Interviewer: A phenylalanine, the only one in its chain, sits at the very tip of our target, an Arm DNA-binding domain-containing protein from Pseudomonas.

The target sequence is: MPKLTAKLIENLKDYGKYDDGDGLRLVIRKSGKAWVLRYQLAGKRKEIGLGPYPHYGLKEARSRADTHRALIREGIDPLTESPLVF

The starting nanobody is: QVQLVESGGGSVQAGGSLRLSCAASGSTIGTYALAWFRQAPGKGREGVAVILFKPYYADAVKGRFTISQDNAKNTLYLQMNSLKPEDTAMYYCAAEPLASVRSYSIKESDMDYWGQGTQVTVSS

How do they meet?

Designer: The nanobody covers a target helix, around Arg64, Thr67 and His68, and the tail ending in that phenylalanine, Phe86. The structures are models, and every verdict on binding is a prediction, with nothing measured. Numbering is sequential along each chain, and all mutations are in the nanobody.

Interviewer: Would Arg102Lys, in CDR3, make a stronger or weaker candidate?

Designer: Neither; it's predicted to be equivalent. Both positively charged side chains only graze the target's Leu71. The binder's Thr28 loses a hydrogen bond to the target's Glu60, at no apparent cost. The starting design remains the parent sequence, the best so far.

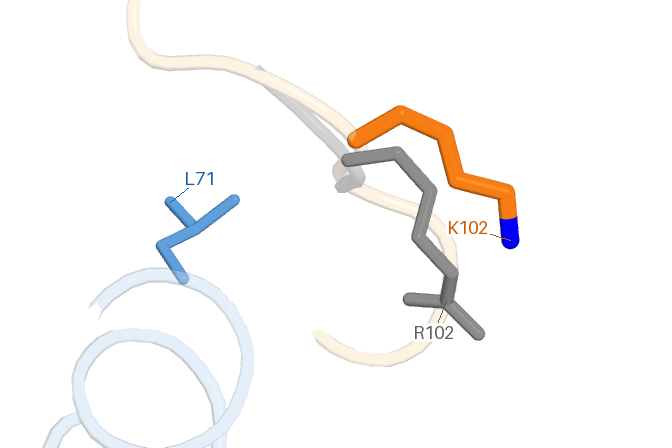
Arg102Lys beside the target's Leu71, with the old side chain gray, the new one orange and target residues blue. In every panel, a dashed line is a polar contact in that particular model; the text follows the consensus of the predictions, so the two can differ.

Interviewer: Is Phe53Leu, in CDR2, a neutral change?

Designer: No, it's predicted to be detrimental. Phenylalanine lies against the target's Arg64, Thr67 and His68, while the leucine variant can't be placed reliably. That patch probably suits a broad, flat ring, so Phe53 stays.

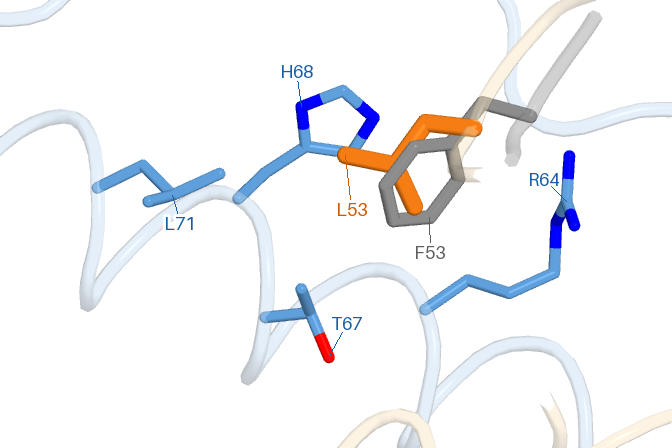
Phe53Leu with the target's Arg64, Thr67, His68 and Leu71.

Interviewer: What's the likely effect of Pro55Thr, also in CDR2?

Designer: A predicted gain in binding. Neither residue touches the target consistently, so contacts don't explain it, though removing proline's rigid ring may let the loop settle differently. This becomes the parent sequence.

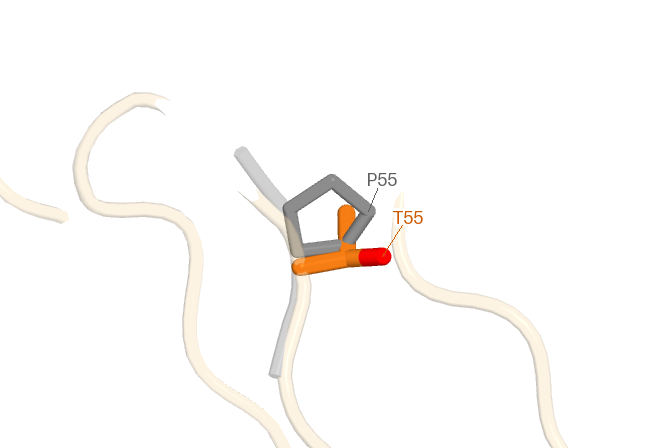
Pro55Thr, with no target residue close enough to draw.

Interviewer: Does Tyr104Phe, in CDR3, make a stronger or weaker candidate?

Designer: Weaker, the prediction suggests. Tyrosine hydrogen-bonds to the target's His68 and nestles against it, Leu71, Ile76, Pro78 and Glu81. Phenylalanine, lacking the hydroxyl, loses His68 and picks up Pro83. In this parent sequence the trade apparently doesn't pay, and tyrosine stays.

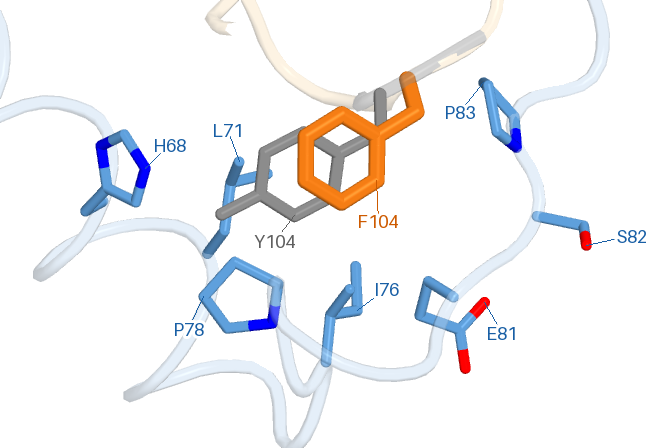
Tyr104Phe among the target's His68, Leu71, Ile76, Pro78, Glu81 and Pro83.

Interviewer: Is Lys54Arg, in CDR2, neutral for binding?

Designer: Yes, it's modelled as neutral. Lysine forms a salt bridge with the target's Glu81 in the starting design, but here it only brushes Pro78 and Leu79. Arginine keeps the charge and adds just a glancing touch on Glu81. Lysine stays.

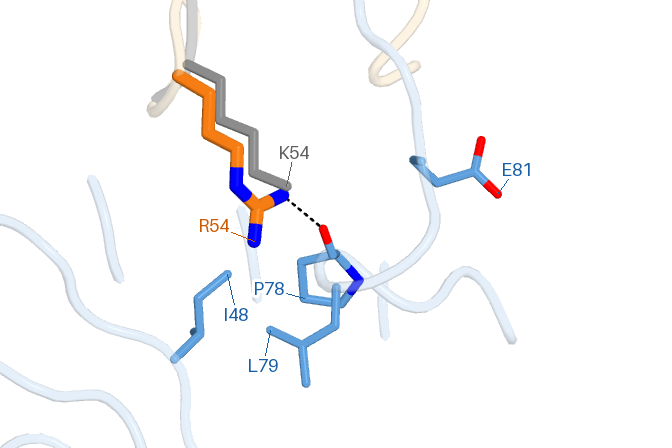
Lys54Arg near the target's Pro78, Leu79 and Glu81.

Interviewer: What should we expect from Tyr56Trp, in the same loop?

Designer: A predicted gain. Tyrosine rests on the target's Pro83, whereas tryptophan covers Pro83, Leu84 and Val85, so its larger ring plausibly suits this hydrophobic stretch. The target's Phe86 also trades the binder's Ala58 for Lys107, and the binder's Thr28 settles against the target's Glu60. Trp56 joins Thr55 in the parent sequence.

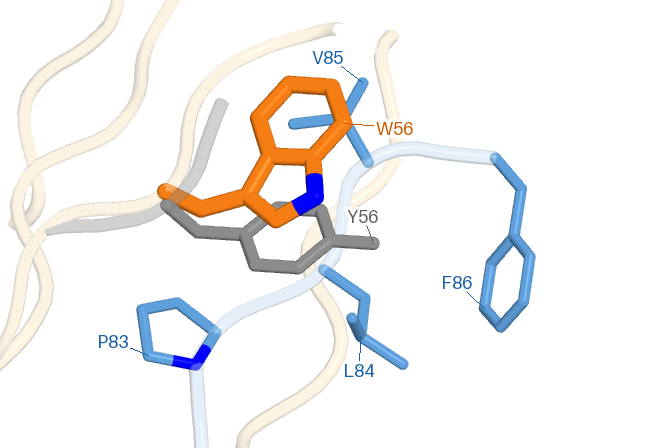
Tyr56Trp along the target's Pro83, Leu84, Val85 and Phe86.

Interviewer: Would Leu52Gly, again in CDR2, be stronger or weaker?

Designer: Much weaker, by prediction. Leucine presses on the target's Pro83, and with glycine no dependable complex emerges. Removing the side chain likely costs hydrophobic contact and may loosen the loop. Leucine stays.

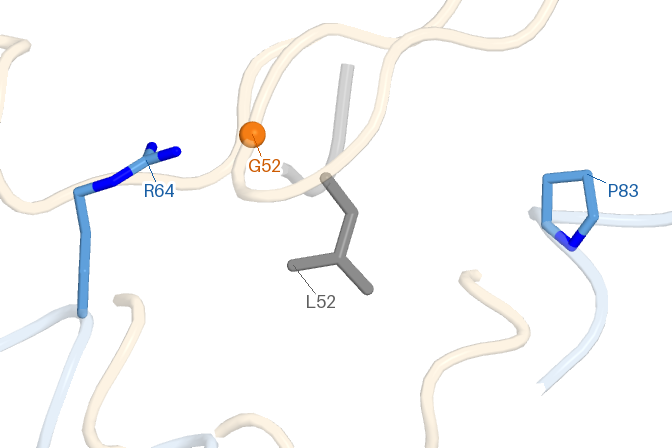
Leu52Gly with the target's Arg64 and Pro83.

Interviewer: With Trp56 in place, is Lys54Arg neutral?

Designer: Yes, predicted neutral. Lysine now hydrogen-bonds to the backbone of the target's Glu81 and leans on Pro83. Arginine's branched tip also reaches the backbone of Pro78 and Leu79, and it packs against Leu79. The binder's framework Asn71 gains a backbone hydrogen bond to the target's His55. These extras bring no clear benefit, so lysine stays.

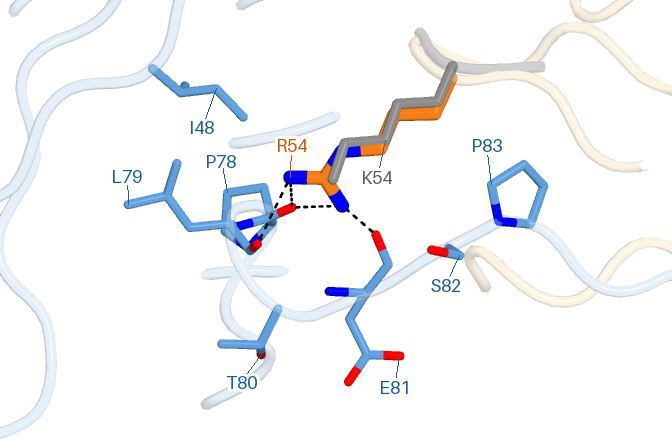
Lys54Arg beside the target's Pro78, Leu79, Glu81 and Pro83.

Interviewer: What's the likely effect of Leu98Gln, in CDR3?

Designer: A large predicted loss. Leucine sits against the target's Ser63 and Arg64, while its backbone hydrogen-bonds to Thr67. The glutamine variant finds no convincing fit, perhaps because a polar amide poorly replaces that snug hydrocarbon. It is dropped.

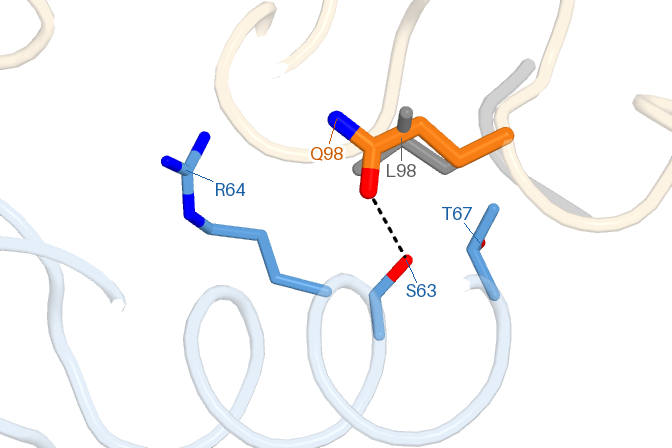
Leu98Gln with the target's Ser63, Arg64 and Thr67.

Interviewer: Is Arg102Tyr a stronger or weaker candidate?

Designer: Far weaker, the model suggests. Arginine only skims the target's Leu71, yet with tyrosine the binder's position becomes uncertain. So slight a contact doesn't explain that. Since lysine is tolerated, charge or flexibility may matter here, and arginine stays.

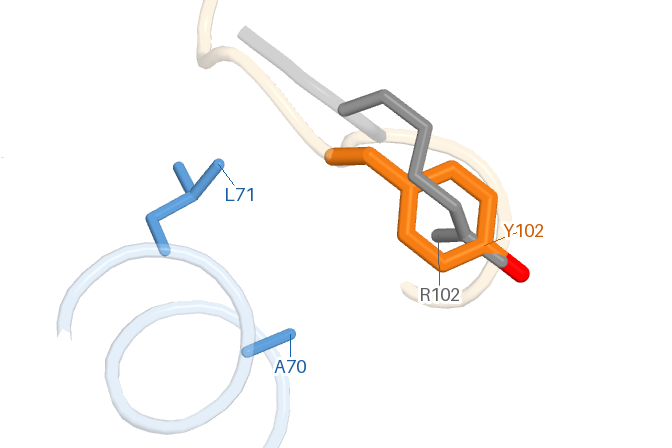
Arg102Tyr, laid onto the earlier design's pose, near the target's Ala70 and Leu71.

Interviewer: Is Val101Ser, next door, a neutral change?

Designer: No, it's predicted to be severely detrimental. Valine touches the target's Thr67, and the serine variant has no trustworthy placement. Small, polar serine probably can't cover threonine's methyl-bearing side chain as well, so valine stays.

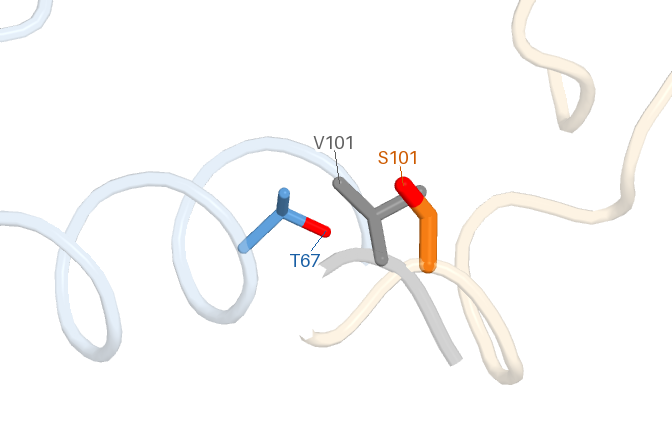
Val101Ser beside the target's Thr67.

Interviewer: What's the likely effect of Leu52Asn?

Designer: A steep loss in predicted binding. Leucine's contact with the target's Pro83 gives way to an uncertain complex. Asparagine is near leucine in size but polar, so together with glycine it suggests a need for hydrophobic bulk. Leucine stays.

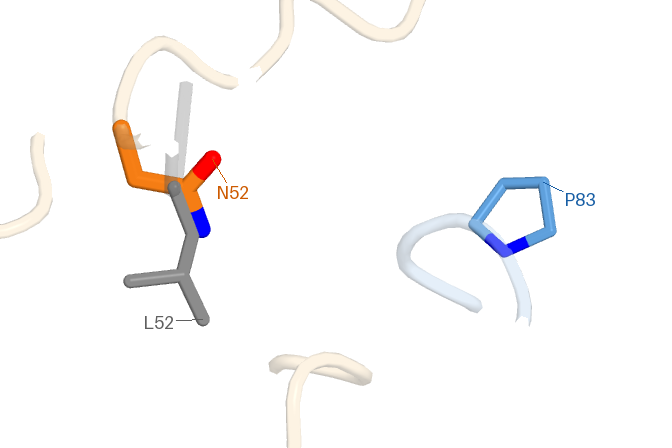
Leu52Asn beside the target's Pro83.

Interviewer: Would Leu98Ile be stronger or weaker?

Designer: Far weaker, as computed. Where leucine meets the target's Ser63, Arg64 and Thr67, isoleucine yields no reliable arrangement. It is equally hydrophobic but branches nearer the backbone, so shape seems to matter too. It isn't kept.

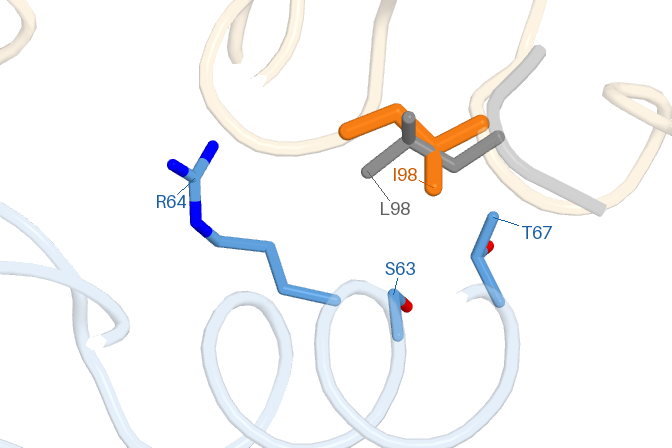
Leu98Ile with the target's Ser63, Arg64 and Thr67.

Interviewer: Is Leu98Phe neutral?

Designer: No, it's expected to be very detrimental. The model again can't place the binder securely, and the ring may be too bulky for leucine's spot by the target's Ser63 and Arg64. With glutamine and isoleucine also faring badly, a close fit to leucine seems the best explanation, and Leu98 stays.

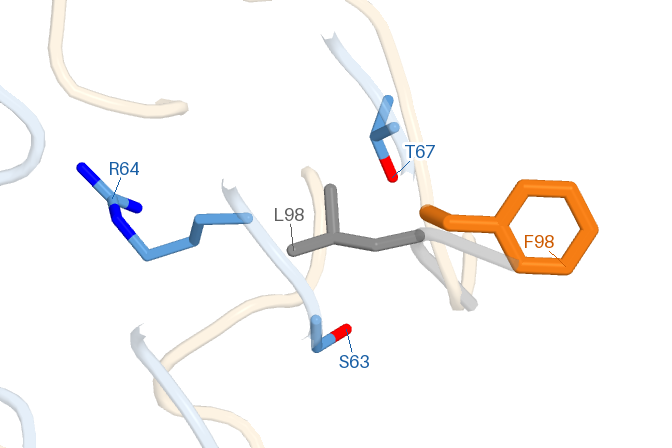
Leu98Phe, laid onto the earlier design's pose, with the target's Ser63, Arg64 and Thr67.

Interviewer: What's the likely effect of Tyr104Phe in the current parent sequence?

Designer: A large predicted gain. Phenylalanine again gives up the target's His68 and keeps Leu71, Ile76, Pro78 and Glu81, but now adds both Ser82 and Pro83. With either ring, the position has a backbone hydrogen bond to the target's Leu84, which the earlier pair lacks. The binder's Lys54 gains a hydrogen bond to the target's Pro78 backbone and contact with Ser82, while the binder's Asn71 swaps a side-chain bond to the target's His55 for a backbone one.

Only Trp56 distinguishes this parent sequence from the one where the mutation hurts. I infer that it seats the target's tail so that a fully nonpolar ring fits better. Phe104 is carried forward.

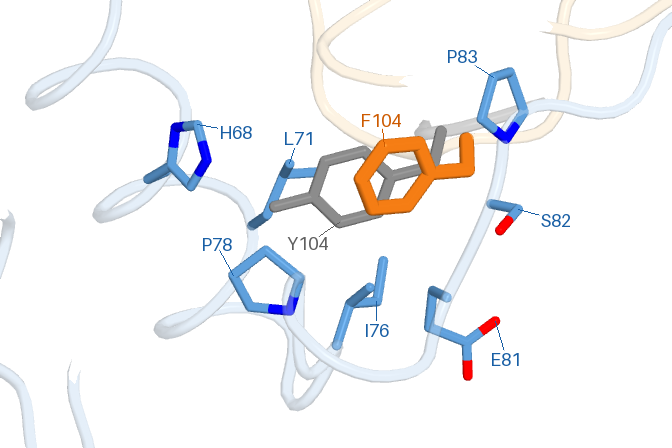
Tyr104Phe among the target's His68, Leu71, Ile76, Pro78, Glu81, Ser82 and Pro83.

Interviewer: Alongside Phe104, is Lys54Arg stronger or weaker?

Designer: Neither; the predictions are about level. Both residues hydrogen-bond to the backbone of the target's Pro78, Leu79 and Glu81 and touch Pro83, though arginine loses Ser82. Either positive tip seems to satisfy those backbone carbonyls, so lysine stays.

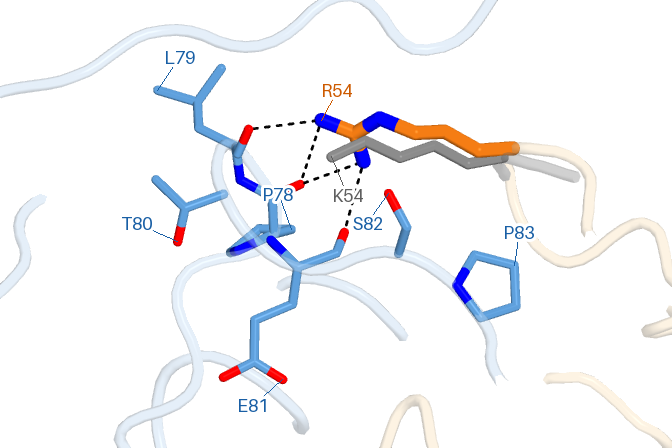
Lys54Arg along the target's Pro78, Leu79, Glu81, Ser82 and Pro83.

Interviewer: Is Lys107Gly, in CDR3, neutral?

Designer: No, it's predicted to be detrimental. Lysine lies against the target's Phe86, which glycine hardly reaches. Lysine's long hydrocarbon stem probably gives that ring a surface to rest on, so it stays.

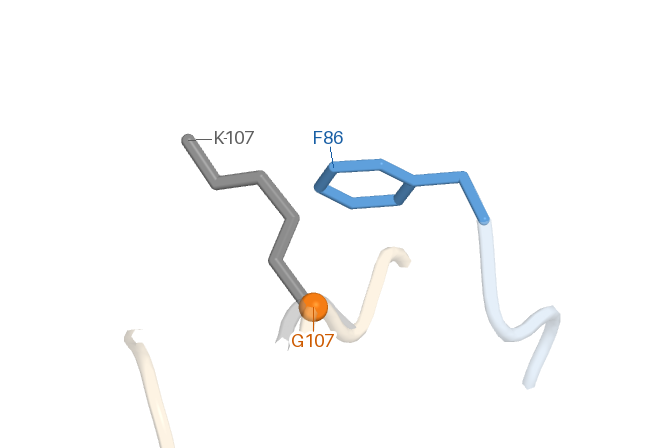
Lys107Gly beside the target's Phe86.

Interviewer: Which design comes out best overall?

Designer: The one combining Pro55Thr, Tyr56Trp and Tyr104Phe. Its interface is modelled with confidence, and it is predicted to bind far better than the start.

Its sequence is: QVQLVESGGGSVQAGGSLRLSCAASGSTIGTYALAWFRQAPGKGREGVAVILFKTWYADAVKGRFTISQDNAKNTLYLQMNSLKPEDTAMYYCAAEPLASVRSFSIKESDMDYWGQGTQVTVSS

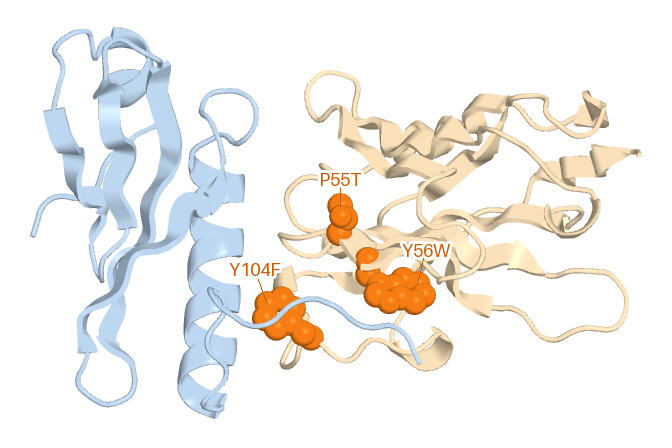
The final complex, with the target pale blue, the binder pale orange and side chains that differ from the start as orange spheres.

Interviewer: So what does this target want from a binder?

Designer: Against the target's helix, the predictions favor the binder's aromatic Phe53, closely fitting Leu98 and hydrophobic Val101. Along the target's tail, they favor hydrophobic Leu52, the broad ring of Trp56 and a long side chain such as Lys107 against the target's Phe86. The binder's Phe104 bridges helix and tail, but beats tyrosine only with Trp56 present. Binder positions 54 and 102 accept either lysine or arginine, and 55 prefers threonine to proline.

The predictions argue against glycine at 52 or 107, small or polar replacements at 52 and 101, leucine at 53, tyrosine at 102, and even conservative swaps at 98. They also favor reconsidering a rejected mutation once the surrounding interface changes.